The binder covers a mostly helical surface of a sigma-70-like protein from Streptomycetaceae, where hydrophobic side chains lie among several arginines and a neighbouring loop carries acidic residues. It is a 64-residue minibinder that meets this surface with two helices. All structures here are computed, as is every verdict on whether binding rises, falls or holds; nothing is measured.

Target sequence, possibly one domain of the protein: MHGVCTTLPAAPSAEDVYLAECRRRAVRETVAALPGRCPELIAALAEDPPPTYRELSERLGMPRGSIGPTRSRCLACLRTLLHAERYP

Starting binder: SPITRAELEATREFLLLHLATFRRARGNAGRVPPQEIADIRTLHRIFALVYGAMDREYRRQLAQ

Co-folded model of the target and the binder:
């Protein structure tokens, strides 16, 4: 099976729809399981446009200087959990 | 733990897959519900954040 052939525009099967919904739910649950302020920080960083660090500091009640290090820890943790979790 | 080149490359391939998924969904907006397009965009943005952090750390390690 070549993934390239299956990536062409085609009507999704019922299984394809179900798997995509499971993937989206799994990512949301993984972000929600992150420690501390990580769920709120990741959600804010995914906004379009993302807020500035000053806006994040005010909104989340975090010192401005801690946002960068906290972002790094949150993303490292998220990466680890996503690799540990297999999408259904 | 330290980020390996192989791990970074695998994550980049995964991110490219998610970008292609988003572009395909956006190109089919009349056939794909708006909520699904928004969810796919959020997923892509989250993986882009993860990859960006990994790439930055890997480049920092190389500069050492």

Each candidate is made from the reference, the best design so far, and compared with it.

## M54→K

Binder M54, in helix 2, rests against target R79. How would you describe the impact of M54→K on binding?

Prediction: Negative, most likely. The candidate cannot be placed reliably on the target, so its contacts are unknown. A lysine may be repelled by the arginine that neutral methionine lies against.

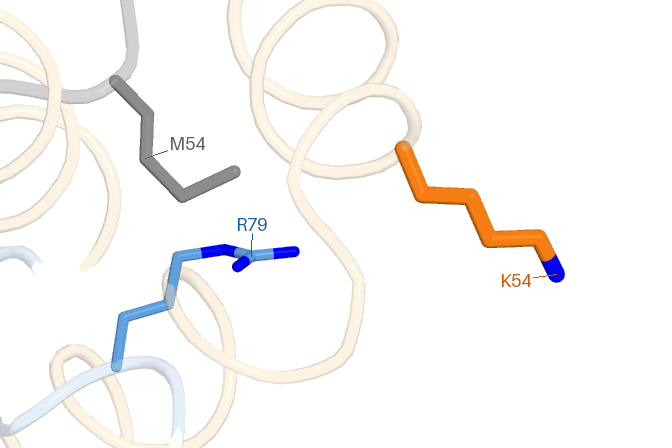
M54→K is overlaid on the reference pose near target R79, with the old side chain gray, the new one orange and target residues blue. Throughout, dashed lines are the polar contacts of just the one model drawn; only those that persist from model to model count as bonds in the text.

## L43→E/E57→Q

In binder helix 2, L43 touches target V27, while E57 has no lasting partner. Should L43→E/E57→Q bind worse than the reference?

Prediction: No, it should bind far better, and it becomes the reference. E43 keeps the V27 contact and forms salt bridges with target R24 and R28. Q57 only grazes target R79, and binder L17 gains target R23. The bridges are a plausible cause, though the two mutations are not separated here.

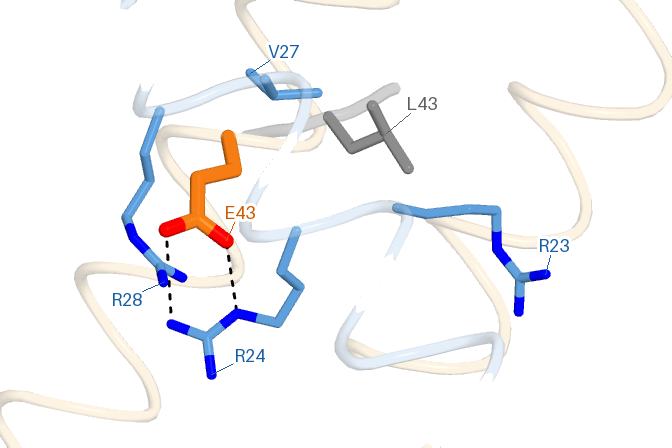
L43→E is shown with target R23, R24, V27 and R28.

## G27→R

Binder G27, in helix 1, makes no consistent contact with the target. Is the G27→R candidate going to bind worse?

Prediction: Yes, worse. The arginine finds no partner either, although binder F47 picks up target R23. The contacts do not explain the decline.

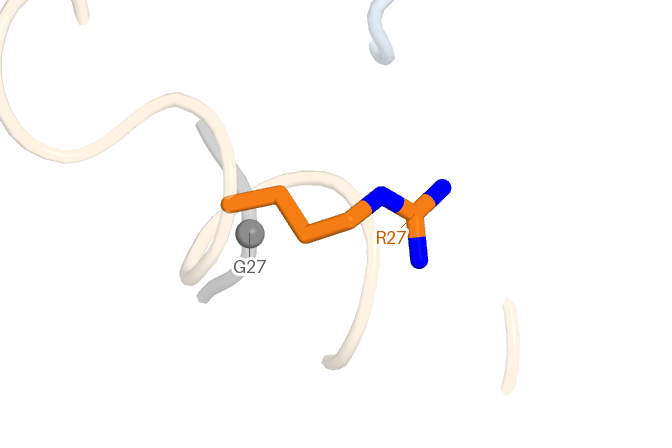
G27→R is shown with no target residue near enough to draw.

## R56→D

Binder R56, in helix 2, sits near another positive charge, target R71. Could R56→D weaken the interaction?

Prediction: Yes, it likely weakens it greatly. Aspartate makes no stable contact, despite its opposite charge. Binder F14 gains target R23, but binder E36 loses its salt bridge to target R24, and binder E43 leaves target V27. These distant changes suggest a shifted fit that outweighs any relief from repulsion.

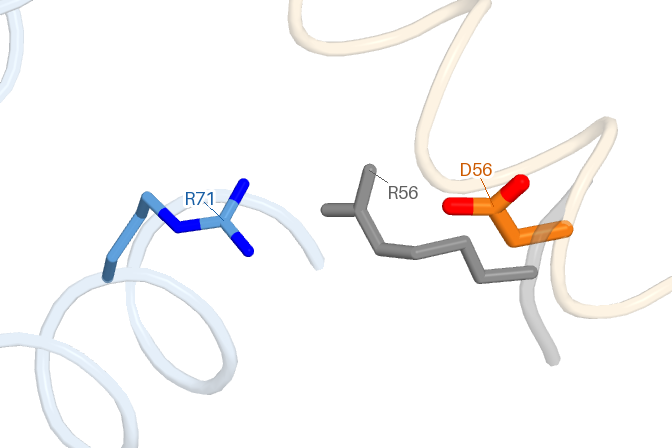
R56→D is shown with target R71.

## R41→E

Binder R41, in helix 2, lies against target D48 in a salt bridge. What impact would you expect from R41→E?

Prediction: Strongly negative, most likely. Glutamate puts a negative charge beside D48, probably turning attraction into repulsion. Contacts along helix 1 also rearrange, and the bridge from binder E36 to target R24 disappears.

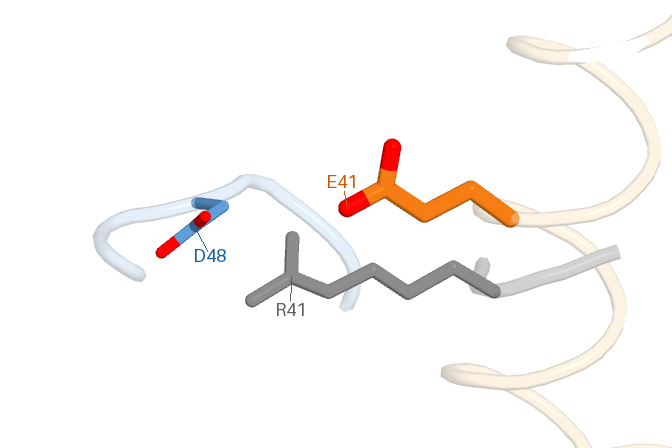
R41→E is shown with target D48.

## R24→K/E43→D

The binder's own R24, in helix 1, touches target P12, while binder E43 spans target R24, V27 and R28. Should R24→K/E43→D bind worse than the reference?

Prediction: Yes, far worse. K24 loses the P12 contact. D43 keeps both salt bridges but no longer reaches V27, and binder E36 loses its bridge. Both mutations preserve charge, so reach and shape probably matter, though neither can be blamed alone.

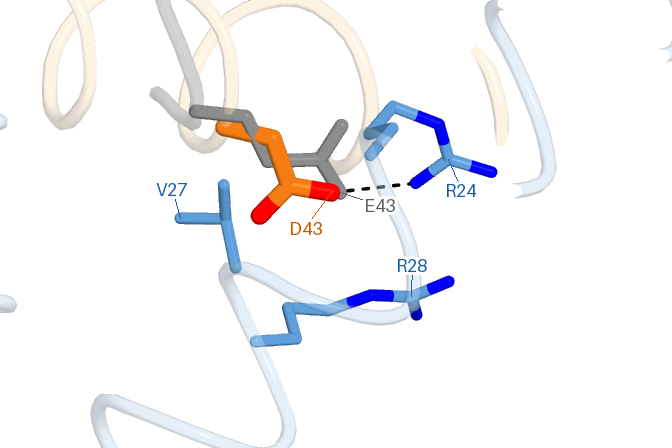
E43→D is shown with target R24, V27 and R28.

## F14→L

Binder F14, in helix 1, leans on target R86. Is the F14→L candidate going to bind worse?

Prediction: No, better, and the mutation is carried forward. L14 settles against target Y87, and binder H18 gains target V27. The smaller hydrophobic side chain may let helix 1 sit more snugly.

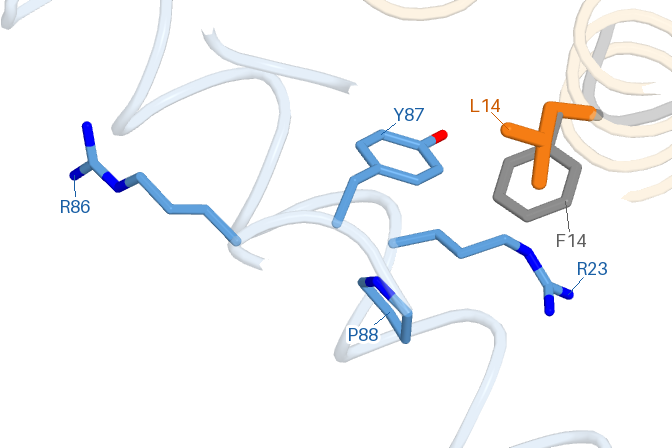
F14→L is shown with target R23, R86, Y87 and P88.

## I3→Y/R41→N

Binder I3, in the N-terminal loop, touches target R79, and binder R41 pairs with target D48. Could I3→Y/R41→N weaken the interaction?

Prediction: Yes, probably by a wide margin. Y3 adds a hydrogen bond to R79, but binder E7 loses its salt bridge there, and neutral N41 only brushes D48. Binder H18 and I46 lose target V27 and V31, respectively. The lost charge pairs may be responsible, with each mutation's share unresolved.

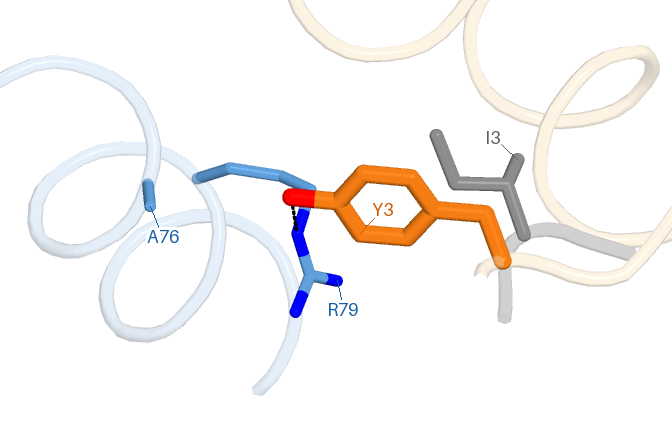
I3→Y is shown with target A76 and R79.

## I40→A

Binder I40, in helix 2, lies against target R24. How would you describe the effect of I40→A on binding?

Prediction: Very negative, most likely. Alanine falls short of the target, binder E36 loses its bridge to that same arginine, and binder H18 leaves target V27. Isoleucine may hold the flexible arginine in position for its charged partner.

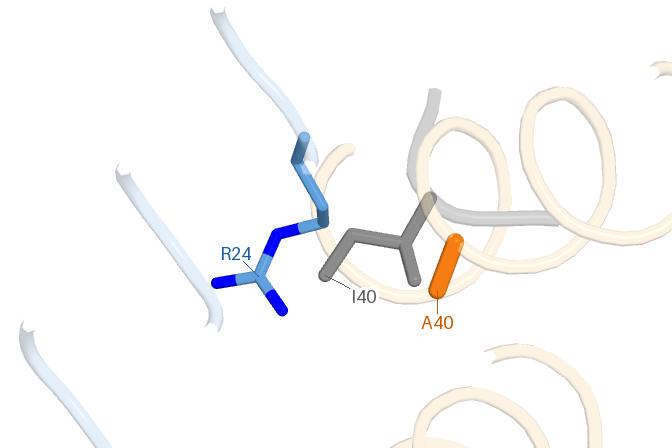
I40→A is shown with target R24.

## F47→M

Binder F47, in helix 2, contacts target L82 and Y87. In deciding what to keep, should we expect F47→M to bind worse?

Prediction: No, it should bind better, and it becomes the reference. M47 retains L82 and trades Y87 for target V27. A flexible hydrophobic chain may fit between these residues more easily than a rigid ring.

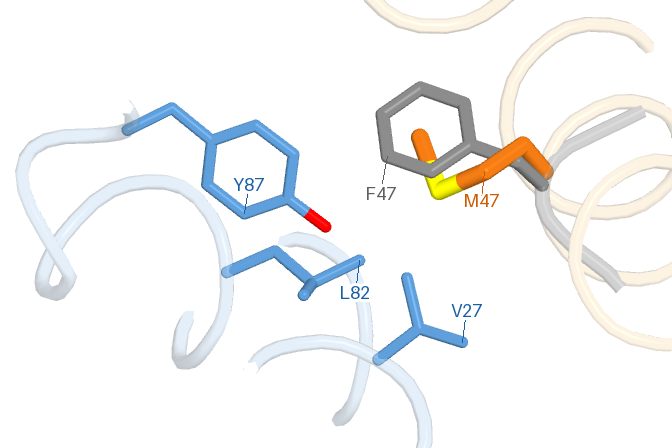
F47→M is shown with target V27, L82 and Y87.

## L17→A

Binder L17, in helix 1, touches target R23. Is the L17→A candidate going to bind worse?

Prediction: No, about equally, so the reference stands. Alanine still meets R23, suggesting that leucine's extra bulk adds little here.

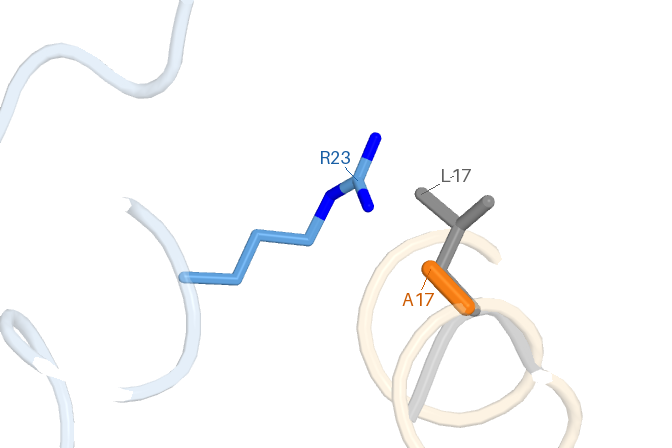
L17→A is shown with target R23.

## H18→Y

Binder H18, in helix 1, nestles against target R23 and V27. Could H18→Y weaken the interaction?

Prediction: Yes, it likely weakens it severely. Tyrosine keeps both contacts, adds target R24 and hydrogen-bonds to the backbone of R23. Yet binder E43 and I46 lose V27, and binder L49 loses target A46. The larger ring may make its own contacts at the expense of helix 2.

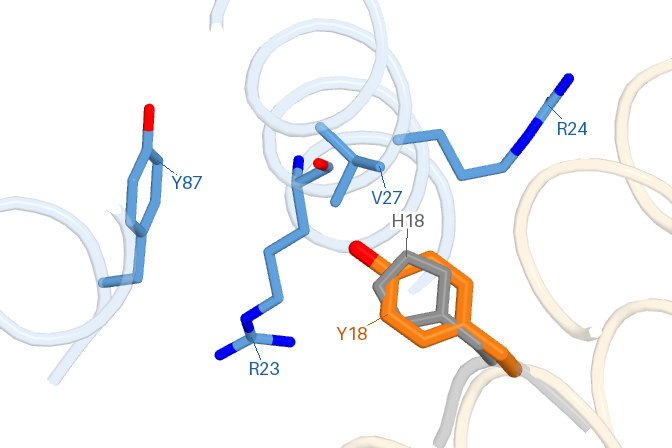
H18→Y is shown with target R23, R24, V27 and Y87.

## H18→D

Start again from binder H18, against target R23 and V27. What impact would H18→D have on binding?

Prediction: Strongly negative, most likely. Aspartate holds no contact, binder L14 moves from target Y87 to R23, and binder T11 and E36 lose their polar links to the target. Taken with tyrosine, this suggests a site that needs enough side chain to fill it but has little room to spare.

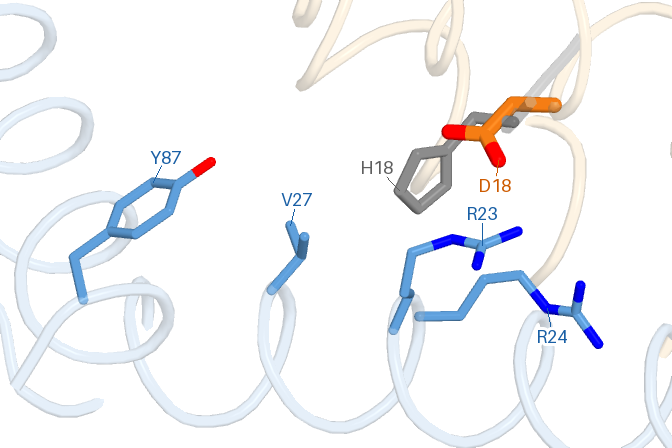
H18→D is shown with target R23, R24, V27 and Y87.

## I3→L/R41→E

Binder I3 rests on target R79, and binder R41 bridges to target D48. Should I3→L/R41→E bind worse than the reference?

Prediction: Yes, far worse. L3 still touches R79, but E41 has no partner and binder E7 loses its bridge. Binder R45 now pairs with D48, apparently without making up the loss. Since R41→E alone does great harm in an earlier reference, it is the likelier cause.

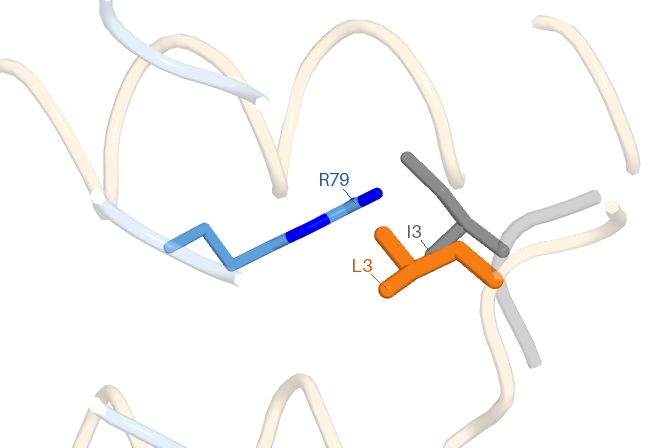
I3→L is shown with target R79.

## E7→D

Binder E7, in helix 1, forms a salt bridge with target R79 and touches target H83. Is the E7→D candidate going to bind worse?

Prediction: No, about the same, and the reference keeps E7. The shorter aspartate loses the bridge but stays against H83, which binder M54 now also touches. Either this bridge contributes little or the new contact may offset its loss.

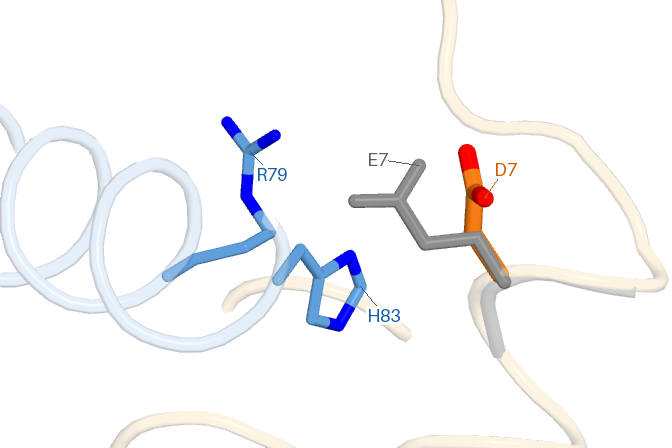
E7→D is shown with target R79 and H83.

## I46→L

Binder I46, in helix 2, sits among target V27, V31 and I42. Could I46→L weaken the interaction?

Prediction: Yes, it likely weakens it a great deal. Leucine exchanges V31 for target A46, helix 1 contacts shift, and binder E36 loses its bridge. As the two side chains are isomers, the position of the branch probably decides the fit.

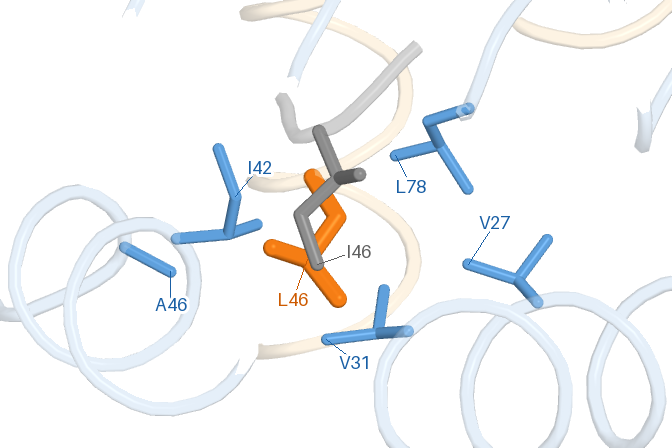
I46→L is shown with target V27, V31, I42, A46 and L78.

## M47→I

Binder M47 lies against target V27 and L82. How would you describe the impact of M47→I?

Prediction: Negligible, most likely, so M47 stays. Isoleucine keeps both partners. The binder's N-terminal backbone gains hydrogen bonds to target R79 and binder V50 reaches L82, while binder I46 loses V27. This site seems to accept more than one nonaromatic hydrophobic shape.

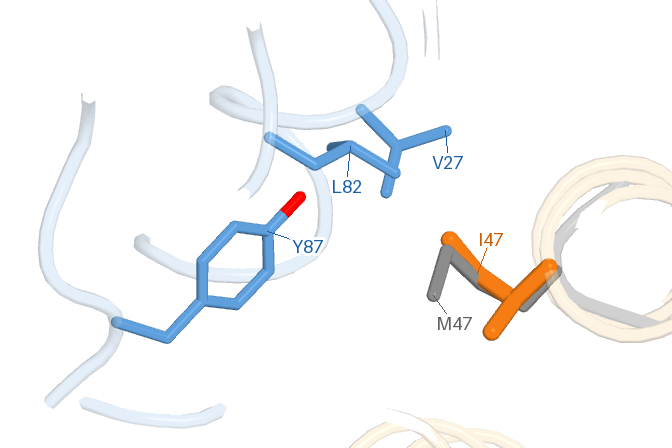
M47→I is shown with target V27, L82 and Y87.

## E43→A

Binder E43 touches target V27 and bridges to target R24 and R28. Should E43→A bind worse than the reference?

Prediction: Yes, worse. Alanine touches only target R24 and can form neither bridge. Binder E36 also loses its bridge, and binder L49 leaves target A46. This single mutation supports the inference that glutamate's charge and reach are useful here.

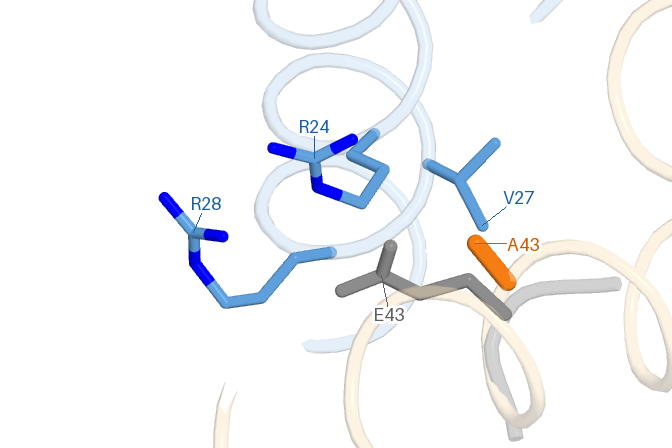
E43→A is shown with target R24, V27 and R28.

## What this target wants

The best design overall carries F14→L/L43→E/F47→M/E57→Q and is predicted to bind far better than the start, with a confidently modelled interface.

Its sequence: SPITRAELEATRELLLLHLATFRRARGNAGRVPPQEIADIRTEHRIMALVYGAMDRQYRRQLAQ

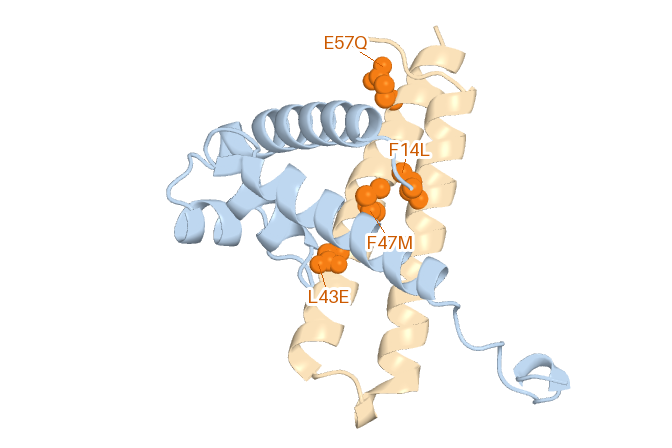
The whole complex shows the target in pale blue, the binder in pale orange and the side chains that differ from the start as orange spheres.

The predictions favor a hydrophobic face on binder helix 2, flanked by matched charges. Isoleucine is preferred to leucine at binder position 46, against target V27, V31 and I42, while position 47 does well with methionine or isoleucine. Binder L49, V50 and A53 extend this face toward target L75 and L78, though they are not varied. The favored charges are binder E43, facing target R24 and R28, and binder R41, facing target D48. Binder I40 appears to support target R24 with its bulk.

On helix 1, the predictions favor leucine over phenylalanine at position 14 and histidine at 18, while tolerating alanine at 17 and aspartate at 7. They argue against reversing the charge of binder R41 or R56, trimming I40 or E43 to alanine, placing lysine at 54 or arginine at 27, and replacing H18 with tyrosine or aspartate.